# Reading a Minibinder Interface, Step by Step

Target, polymerase nucleotidyl transferase domain-containing protein (possibly one domain of it): MKRNNIKMKLKEYFFRNPTKRLRVRQIEREVSIPLPSAIRYTKELEEEEIINKEEIGNVIFYSADIGSKKYLIEKKLYNIGSLFDMGLIAFLVEELGNPDIVLFGSFFRGDDLEESDIDLFIQTVSKKKLDVTKFEKKLQRKIQLFTHKKIGLIRNKHLINNIMNGATLNGFVEVVK

Starting binder, a 77-residue minibinder: MEFEEFKEFLLEVAEKGGNKEYIEAVKNAPDSLLKSLFDAAMELLSSAGKSPEAQEKALLDFLKAYREFYKAYRKNQ

Predicted structure:
Amino acid sequence: MKRNNIKMKLKEYFFRNPTKRLRVRQIEREVSIPLPSAIRYTKELEEEEIINKEEIGNVIFYSADIGSKKYLIEKKLYNIGSLFDMGLIAFLVEELGNPDIVLFGSFFRGDDLEESDIDLFIQTVSKKKLDVTKFEKKLQRKIQLFTHKKIGLIRNKHLINNIMNGATLNGFVEVVK
Amino acid sequence: MEFEEFKEFLLEVAEKGGNKEYIEAVKNAPDSLLKSLFDAAMELLSSAGKSPEAQEKALLDFLKAYREFYKAYRKNQ
């Protein structure tokens, strides 16, 4: 594994597992990277404000720096990018006839936890049911599809607000007043 | 991160995704298109020390760059 790939693997681990608190030898095992790399890259990621270091009784723990703007922005970039780059958006476009797609909720905001859903609003006339299980496994998150012909058919005002405050990944969504 | 590293990373993630058509699209994408996405990603990363308004603009520009990349990809299908 190339040097940058190992550091990115560690960074991705803390984006996917924001509640985990690990010692460096646990990082070696759970992330499956060499101990010298775990030692080096935890130091670098702490300096970059992506992870925190905490000492409890002479034992050092590392965890996601969830209070850092740098962590939050990088996690949002990772979350959005992975939906495109792992092929989920292409799959939805191909299978549903170029639907409008909006990412919303915690995965868009970057405050998602391990049990959080990836919330996608899908505007399409297609009635096709899709199996997204392979993407859920790769993303380590369940995917919740909110499929409607038009956003205006949604009666829940809070849901509409969440969708409209989300990120358009494909197409265009407009609420008629 | 350098542009060549970004390209390698993008391809690695695409390969993990397993969509063969998308993987080929990433492999064959012109550097000009990939550079636009890279520049938007780097601007978003650098916005961490900027105002909330600058961070929001950088995020919207990043989303636009991804949508333009996908738009070009779809035209070549």
């Amino acid at each position: 594994m190339k040097r940058n790939n190992i550091k990115m693997k560690l960074k991705e681990y803390f984006f996917r597992n924001p509640t985990k608190r690990l010692r460096v030898r646990q990082i070696e095992r759970e992330v499956s990277i060499p101990l010298p790399s775990a030692i080096r890259y935890t130091k670098e990621l702490e300096e970059e404000e992506i992870i925190n270091k905490e000492e409890i009784g002479n034992v050092i723990f590392y965890s996601a720096d969830i209070g850092s703007k740098k962590y939050l922005i990088e996690k949002k970039l990772y979350n959005i990018g992975s939906l495109f780059d792992m092929g989920l958006i292409a799959f939805l476009v191909e299978e549903l006839g170029n639907p409008d797609i909006v990412l919303f909720g915690s995965f868009f905001r970057g405050d998602d936890l391990e049990e959080s859903d990836i919330d996608l609003f899908i505007q399409t006339v297609s009635k096709k049911k899709l199996d997204v299980t392979k993407f859920e496994k790769k993303l380590q998150r369940k995917i919740q599809l909110f499929t409607h012909k038009k956003i205006g058919l949604i009666r829940n005002k809070h849901l509409i607000n969440n969708i409209m405050n989300g990120a358009t990944l494909n197409g265009f969504v407009e609420v008629v007043k | 991160m350098e542009f060549e590293e970004f390209k390698e990373f993008l391809l690695e993630v695409a390969e993990k995704g397993g969509n063969k058509e998308y993987i080929e699209a990433v492999k064959n994408a012109p550097d000009s298109l990939l550079k636009s996405l890279f520049d938007a990603a780097m601007e978003l990363l650098s916005s961490a020390g900027k105002s909330p308004e600058a961070q929001e603009k950088a995020l919207l520009d990043f989303l636009k760059a991804y949508r333009e990349f996908y738009k070009a990809y779809r035209k070549n299908q």

The binder is a bundle of four helices, and three of them supply most of the contacts. Helix 1 runs beside the target's Asn4, Met8 and Asp85. Helix 3 rests on Ile73, Glu74 and Leu77. Helix 4 crosses Ile80, Phe84 and Ala90, and reaches the strand residues Ala167 to Asn170. From helix 2, Tyr22 meets Phe84 and Asp85. The site is thus a greasy helical surface edged with charge. Every verdict on binding below, like every structure, is a computer prediction and not a measurement.

Each step changes the template, meaning the best design so far.

## Step 1: Phe9Tyr

Q: How does the Phe9Tyr variant stack up against the template on predicted binding?

A: Ahead of it, so Tyr9 joins the template. Position 9 is on helix 1, where Phe9 packs against the target's Met8. Tyr9 keeps that packing and adds a hydrogen bond to the target's Glu12. The likely reason is that tyrosine retains the aromatic ring while its hydroxyl gives a polar neighbor something to bond with. Elsewhere, the binder's Lys16 loses its salt bridge with Glu12, and Asn19 gains a hydrogen bond to Glu94.

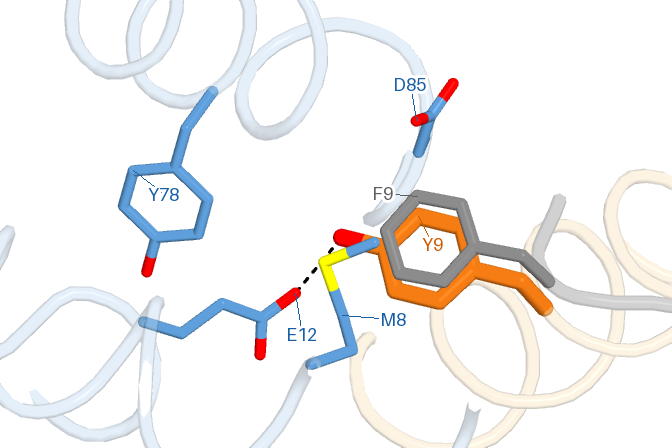
Close-up of Phe9Tyr, with the old side chain gray, the new one orange, and the target's Met8, Glu12, Tyr78 and Asp85 blue. In every panel, a dashed line is a polar contact in that particular model; only those that persist from model to model count as bonds in the text.

## Step 2: Lys75Ala

Q: If the template takes Lys75Ala, is the binder expected to hold the target more firmly?

A: No, about as firmly as before, and the template stays as it is. Lys75 lies near the end of helix 4 and has no steady contact with the target. Alanine has none either. The mutation removes a positive charge, but apparently from a place where the target does not feel it.

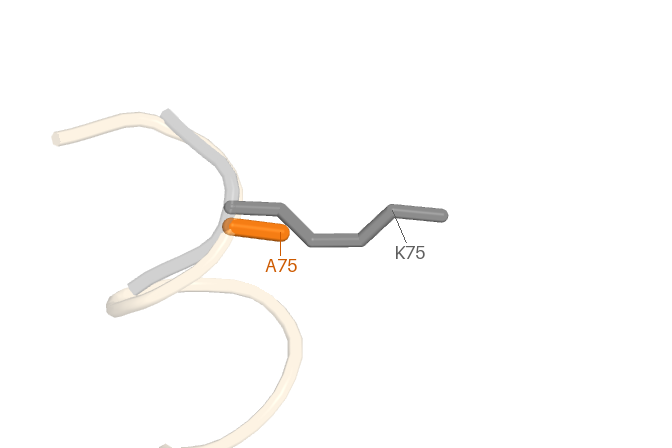
Close-up of Lys75Ala, with no target residue close enough to be drawn.

## Step 3: Glu56Asn

Q: What does Glu56Asn do to the predicted binding of the binder?

A: It leaves it essentially unchanged, so the template keeps Glu56. This residue is on helix 4, but it makes no steady contact with the target, and neither does its replacement. Swapping a charged side chain for a neutral polar one probably matters little here because no partner is in reach.

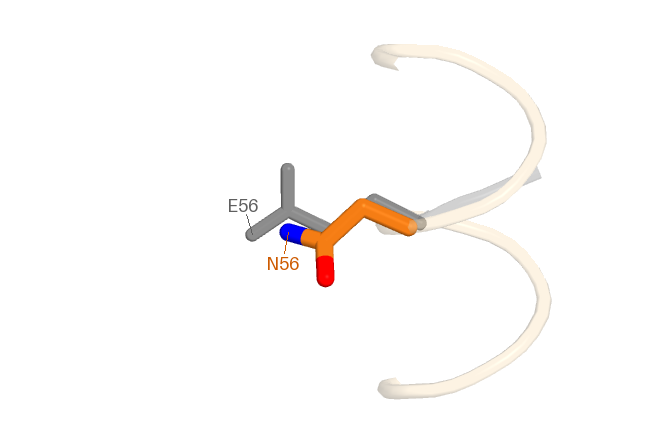
Close-up of Glu56Asn, with no target residue close enough to be drawn.

## Step 4: Tyr22Lys and Tyr66His

Q: How do Tyr22Lys and Tyr66His, made together, alter the modelled interaction between binder and target?

A: The interaction is greatly diminished, and the template keeps both tyrosines. In the template, Tyr22 on helix 2 packs on the target's Phe84, Asp85, Gly87 and Ala90 and hydrogen-bonds to the backbone of Phe84. Tyr66 on helix 4 packs on Gly81, Phe84 and Asp85 and hydrogen-bonds to Asp85. The variant has no reliable predicted placement, so its new contacts cannot be read. A plausible reason is the loss of two large aromatic side chains from the surface around Phe84, though the pair does not show which loss matters more.

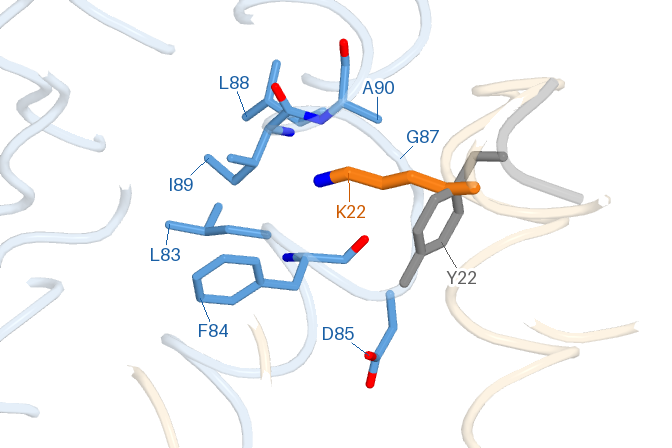
Close-up of Tyr22Lys, the variant laid onto the earlier design's pose, with the target's Leu83, Phe84, Asp85, Gly87, Leu88, Ile89 and Ala90.

## Step 5: Ala14Ser and Leu63Ile

Q: How does the variant with Ala14Ser and Leu63Ile compare with the template on predicted binding?

A: It comes out ahead, and both mutations enter the template. On helix 1, residue 14 keeps its backbone-to-backbone hydrogen bond with the target's Asp85. On helix 4, Leu63 packs on Ile80 and Ala167, while Ile63 packs on Ile80 alone. Nearby, Arg67 now packs on Asn170 and bonds to the backbone of Gly171 instead of Thr168. Hydrogen bonds from Asn19 and Tyr22 disappear. With gains and losses mixed, the contacts do not clearly explain the improvement, and the two mutations cannot be credited separately.

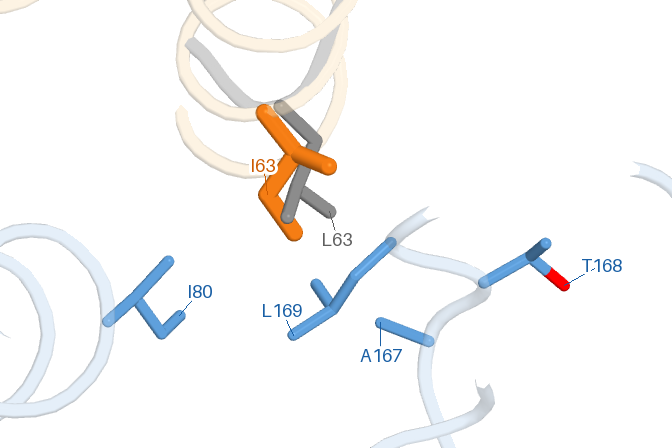
Close-up of Leu63Ile, with the target's Ile80, Ala167, Thr168 and Leu169.

## Step 6: Ser47Asp

Q: Would Ser47Asp give the binder a firmer predicted grip on the target?

A: No, a less firm one, and Ser47 stays in the template. This helix 3 residue only brushes the target's Ile73, and Asp47 has no steady contact at all. Its neighbor Ala48 also stops packing on Lys70. A negative charge beside a greasy isoleucine is probably a poor match, since an acid gains little there and prefers water.

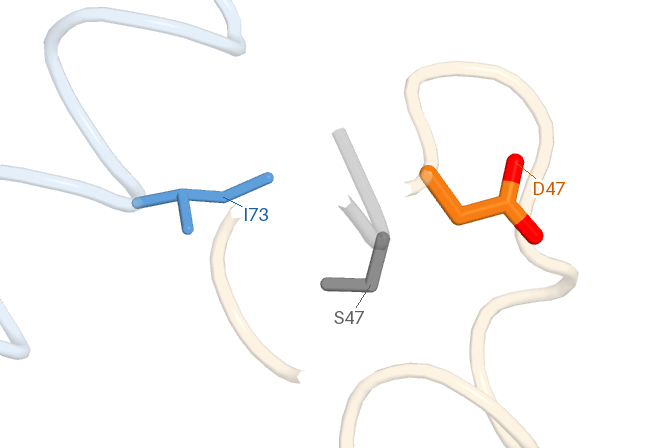
Close-up of Ser47Asp, with the target's Ile73.

## Step 7: Lys16Glu, Lys20Gln and Leu44Phe

Q: What do Lys16Glu, Lys20Gln and Leu44Phe together do to the predicted binding?

A: They leave it about the same, so the template does not change. On helix 3, Leu44 packs on the target's Ile73 and Leu77, and Phe44 extends that packing to Lys76. On helix 1, Lys16 gives up a hydrogen bond made by its own backbone to Lys138, and Glu16 only grazes Met86 and Lys138. Residue 20 has no steady contact before or after. Tyr70 also shifts, from Phe84 toward Val93, and Glu8 loses its salt bridge with Lys2. The larger ring seems to fit the greasy patch, but any benefit is not visible in the combined result.

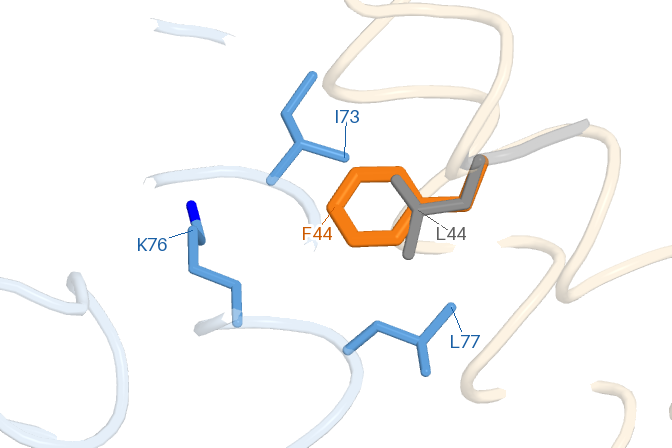
Close-up of Leu44Phe, with the target's Ile73, Lys76 and Leu77.

## Step 8: Glu5Lys, Tyr22Ser and Arg67Lys

Q: How is the modelled interaction altered by Glu5Lys, Tyr22Ser and Arg67Lys?

A: It is left roughly unaltered, and the template stands. Glu5 on helix 1 has a hydrogen bond to the target's Asn4, which Lys5 merely grazes. Tyr22 packs on Phe84, Asp85 and Ala90 and bonds to Asp85, whereas the small Ser22 makes only slight contact there. On helix 4, Arg67 packs on Leu169 and Asn170 and bonds to the backbone of Gly171, while Lys67 keeps only the packing on Leu169. So many lost contacts would suggest a weaker binder, and the contacts do not explain why the prediction holds level. The result does caution against treating Tyr22 as indispensable.

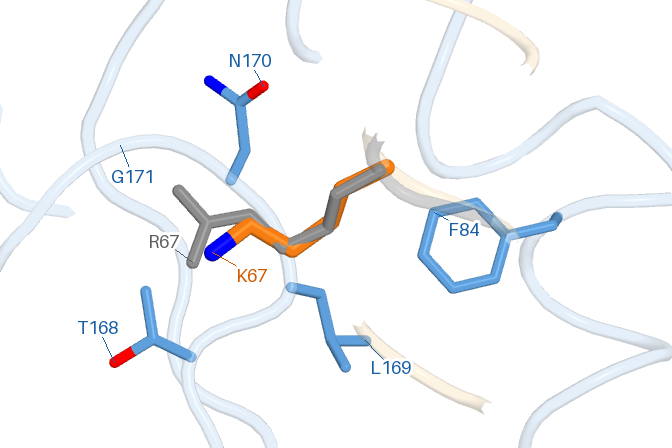
Close-up of Arg67Lys, with the target's Phe84, Thr168, Leu169, Asn170 and Gly171.

## Step 9: Ser14Glu and Ser47Ala

Q: How does the variant with Ser14Glu and Ser47Ala stack up against the template on predicted binding?

A: Far behind it, so both serines remain. On helix 1, Ser14 shares a backbone-to-backbone hydrogen bond with the target's Asp85, and Glu14 has no steady contact. Ala47 on helix 3 still brushes Ile73, much as Ser47 does. Other contacts go too: Leu10 leaves Asp85, and Lys16 loses its backbone bond to Lys138. One likely reason is that a bulky acid at position 14 is unwelcome near the acidic Asp85, but the two mutations were not separated.

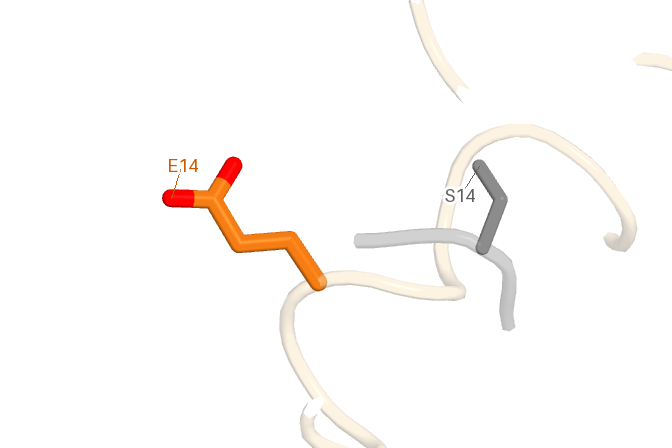
Close-up of Ser14Glu, the old binder laid onto the new pose, with no target residue close enough to be drawn.

## Step 10: Val13Arg

Q: With Val13Arg in the template, is the binder predicted to hold the target more firmly?

A: No, about as firmly as before, and Val13 stays for now. On helix 1, Val13 packs on the target's Asp85 and Met86. Arg13 packs on Ser82 and Asp85 and forms a salt bridge with Asp85. The opposite charges suit each other, but the packing on Met86 is lost, and so is Arg74's packing on Val93 at the far end of helix 4. These changes may offset one another.

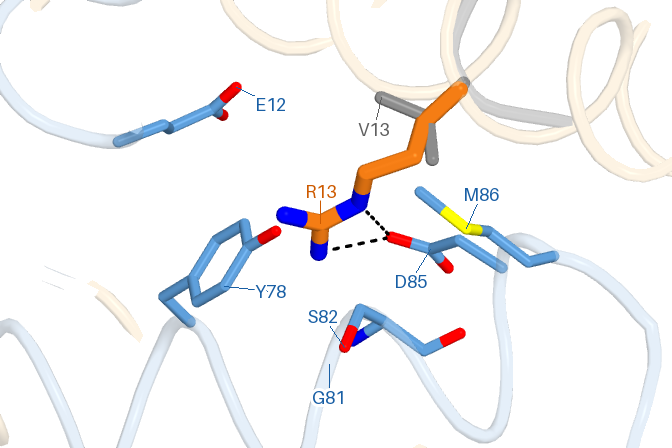
Close-up of Val13Arg, with the target's Glu12, Tyr78, Gly81, Ser82, Asp85 and Met86.

## Step 11: Ala48Thr, Tyr70Gly and Arg74Glu

Q: What do Ala48Thr, Tyr70Gly and Arg74Glu together do to the predicted binding?

A: They impair it severely, and none is kept. Ala48 on helix 3 packs on the target's Lys70. On helix 4, Tyr70 packs on Phe84, Ile89 and Ala90 and hydrogen-bonds to the backbone of Phe84 and Ala90, while Arg74 packs on Val93. The variant's modelled pose is too uncertain to show what replaces these contacts. Tyr70Gly is a natural suspect, since glycine has no side chain to fill the space of an aromatic ring, but the trio leaves the blame shared.

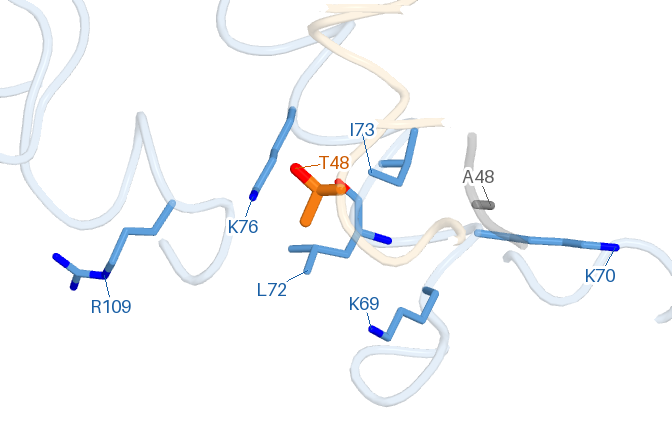
Close-up of Ala48Thr, the variant laid onto the earlier design's pose, with the target's Lys69, Lys70, Leu72, Ile73, Lys76 and Arg109.

## Step 12: Lys16Glu

Q: How does Lys16Glu, now on its own, alter the modelled interaction between binder and target?

A: It leaves the interaction about as it was, so Lys16 remains in the template. The backbone of Lys16 hydrogen-bonds to the target's Lys138, and Glu16 only grazes that residue. Glutamate's charge is opposite to that of Lys138, yet no salt bridge appears, which may be why the reversal brings no gain. Tyr70 again moves from Phe84 toward Val93.

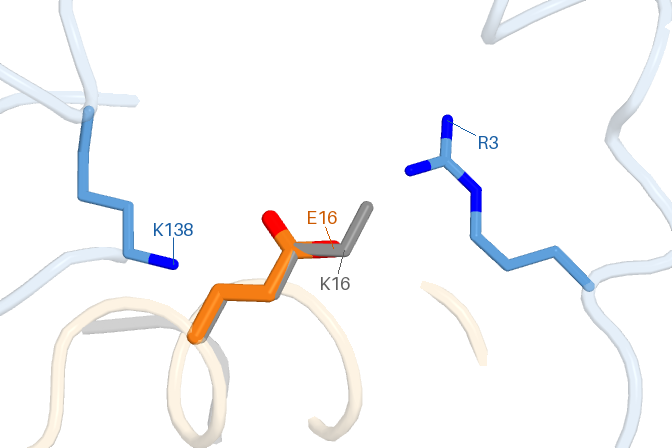
Close-up of Lys16Glu, with the target's Arg3 and Lys138.

## Step 13: Glu12Gln, Phe62Met and Tyr73Glu

Q: How does the variant with Glu12Gln, Phe62Met and Tyr73Glu compare with the template on predicted binding?

A: It is roughly level, and the template is unchanged. On helix 1, Glu12 hydrogen-bonds to the target's Asn5, which Gln12 barely reaches. On helix 4, Met62 packs on Leu77 and Ile80 just as Phe62 does, plausibly because both side chains are large and greasy. Tyr73, farther along, gives up a hydrogen bond to Glu94, and Glu73 has no steady contact. Neither lost bond seems essential in this combination.

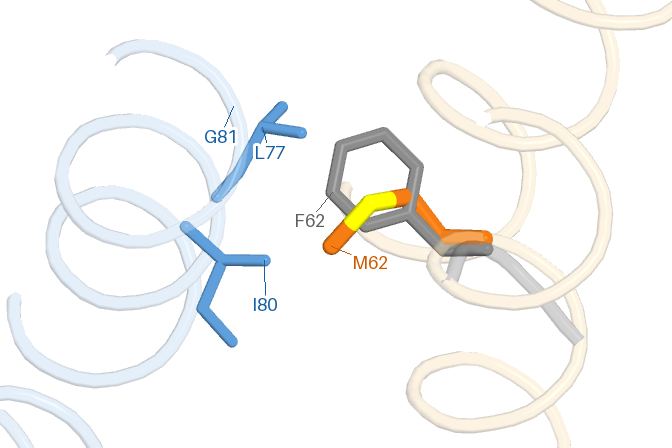
Close-up of Phe62Met, with the target's Leu77, Ile80 and Gly81.

## Step 14: Val13Arg, Phe38Tyr and Phe69Leu

Q: Do Val13Arg, Phe38Tyr and Phe69Leu together give a firmer predicted hold on the target?

A: Yes, a firmer one, and all three mutations enter the template. Arg13 now forms salt bridges with the target's Glu12 and Asp85, hydrogen-bonds to Ser82, and keeps Val13's packing on Asp85 and Met86. A positive side chain between two acids is a sensible match. Yet Val13Arg alone was level with this same template, so it cannot take the credit by itself. Residues 38 on helix 3 and 69 on helix 4 have no steady target contact before or after, and the contacts do not reveal how they contribute, if they do. Ser14's backbone bond with Asp85 is lost here, so that bond is not strictly required.

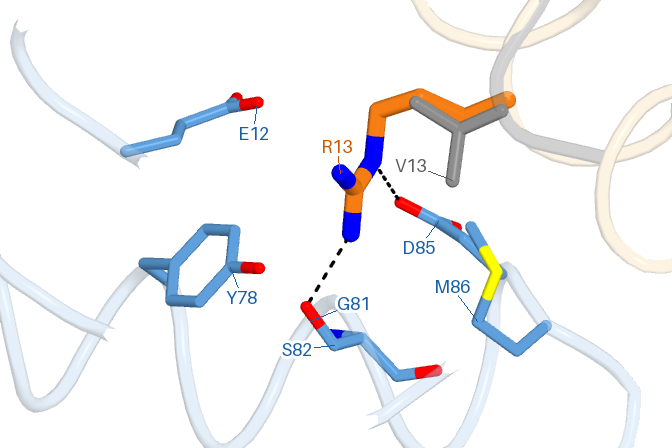
Close-up of Val13Arg, with the target's Glu12, Tyr78, Gly81, Ser82, Asp85 and Met86.

## Step 15: Ala41Met and Leu59Ile

Q: What do Ala41Met and Leu59Ile do to the predicted binding?

A: They leave it about the same, and the template stays put. On helix 3, Ala41 just touches the target's Leu77, while the longer Met41 packs against it. On helix 4, Leu59 packs on Ile80 and Phe108, but Ile59 only skims them and Lys76. The greasy contact gained at one position may balance what is lost at the other.

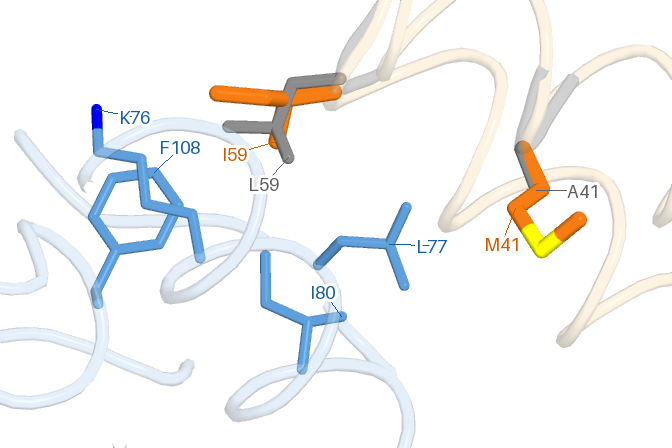
Close-up of Leu59Ile and Ala41Met, with the target's Lys76, Leu77, Ile80 and Phe108.

## Step 16: Glu12Met and Glu21Ala

Q: How do Glu12Met and Glu21Ala alter the modelled interaction between binder and target?

A: They leave it roughly unaltered, so both glutamates stay. Glu12 on helix 1 loses its hydrogen bond to the target's Asn5, and Met12 barely touches that residue. Glu21 on helix 2 sits close to Glu94, a pairing of like charges, but also packs on it. Ala21 removes both the repulsion and the contact, which may be why relief from the clash of charges yields no net gain.

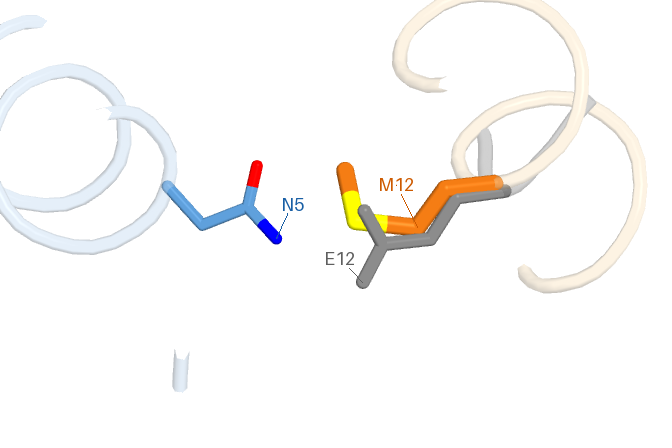
Close-up of Glu12Met, with the target's Asn5.

## Step 17: Leu59Phe

Q: How does the Leu59Phe variant stack up against the template on predicted binding?

A: Roughly level with it, and Leu59 remains. On helix 4, Leu59 packs on the target's Ile80 and Phe108, and Phe59 keeps both while adding Lys76. Meanwhile Ile63 stops packing on Leu169, and Arg67 loses its bond to the backbone of Thr168. The wider aromatic contact may be offset by those losses.

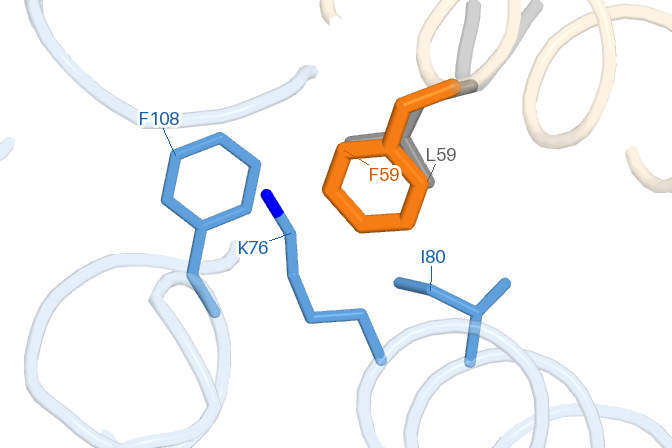
Close-up of Leu59Phe, with the target's Lys76, Ile80 and Phe108.

## The finished design

The overall best is the template from step 14, carrying Phe9Tyr, Val13Arg, Ala14Ser, Phe38Tyr, Leu63Ile and Phe69Leu. It is predicted to bind far better than the starting design, with a confidently modelled interface.

Final binder: MEFEEFKEYLLERSEKGGNKEYIEAVKNAPDSLLKSLYDAAMELLSSAGKSPEAQEKALLDFIKAYRELYKAYRKNQ

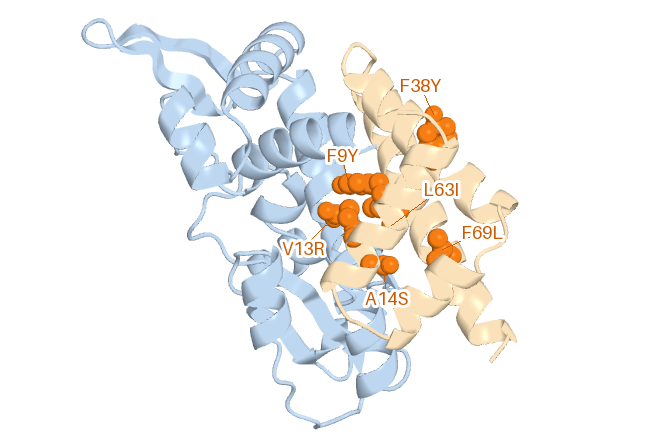
The whole final complex, with the target pale blue, the binder pale orange, and the side chains that differ from the start shown as orange spheres.

## What this target wants from a binder

The predictions favor a greasy core with polar groups placed around it. Positions 44, 59, 62 and 63 face Ile73, Leu77, Ile80 and their neighbors, and call for large hydrophobic side chains. The exact shape seems flexible: phenylalanine at 44 or 59 and methionine at 62 held level, though those at 44 and 62 were tried only in combinations.

Position 9 favors tyrosine, the clearest single lesson, because it pairs packing on Met8 with a hydrogen bond to Glu12. Position 13 can use arginine's positive charge near Glu12 and Asp85, although its benefit appeared only alongside Phe38Tyr and Phe69Leu.

Aromatic residues at 66 and 70 look worth keeping around Phe84 and Ala90, but each was changed only in a group. Tyr22 makes similar contacts, yet serine there was tolerated in one combination.

Some things look best avoided: aspartate at 47, beside Ile73, and, less certainly, glutamate at 14, near Asp85. Polar bonds from position 12 to Asn5 appear dispensable, and lone changes at 56 and 75, away from the target, made little difference.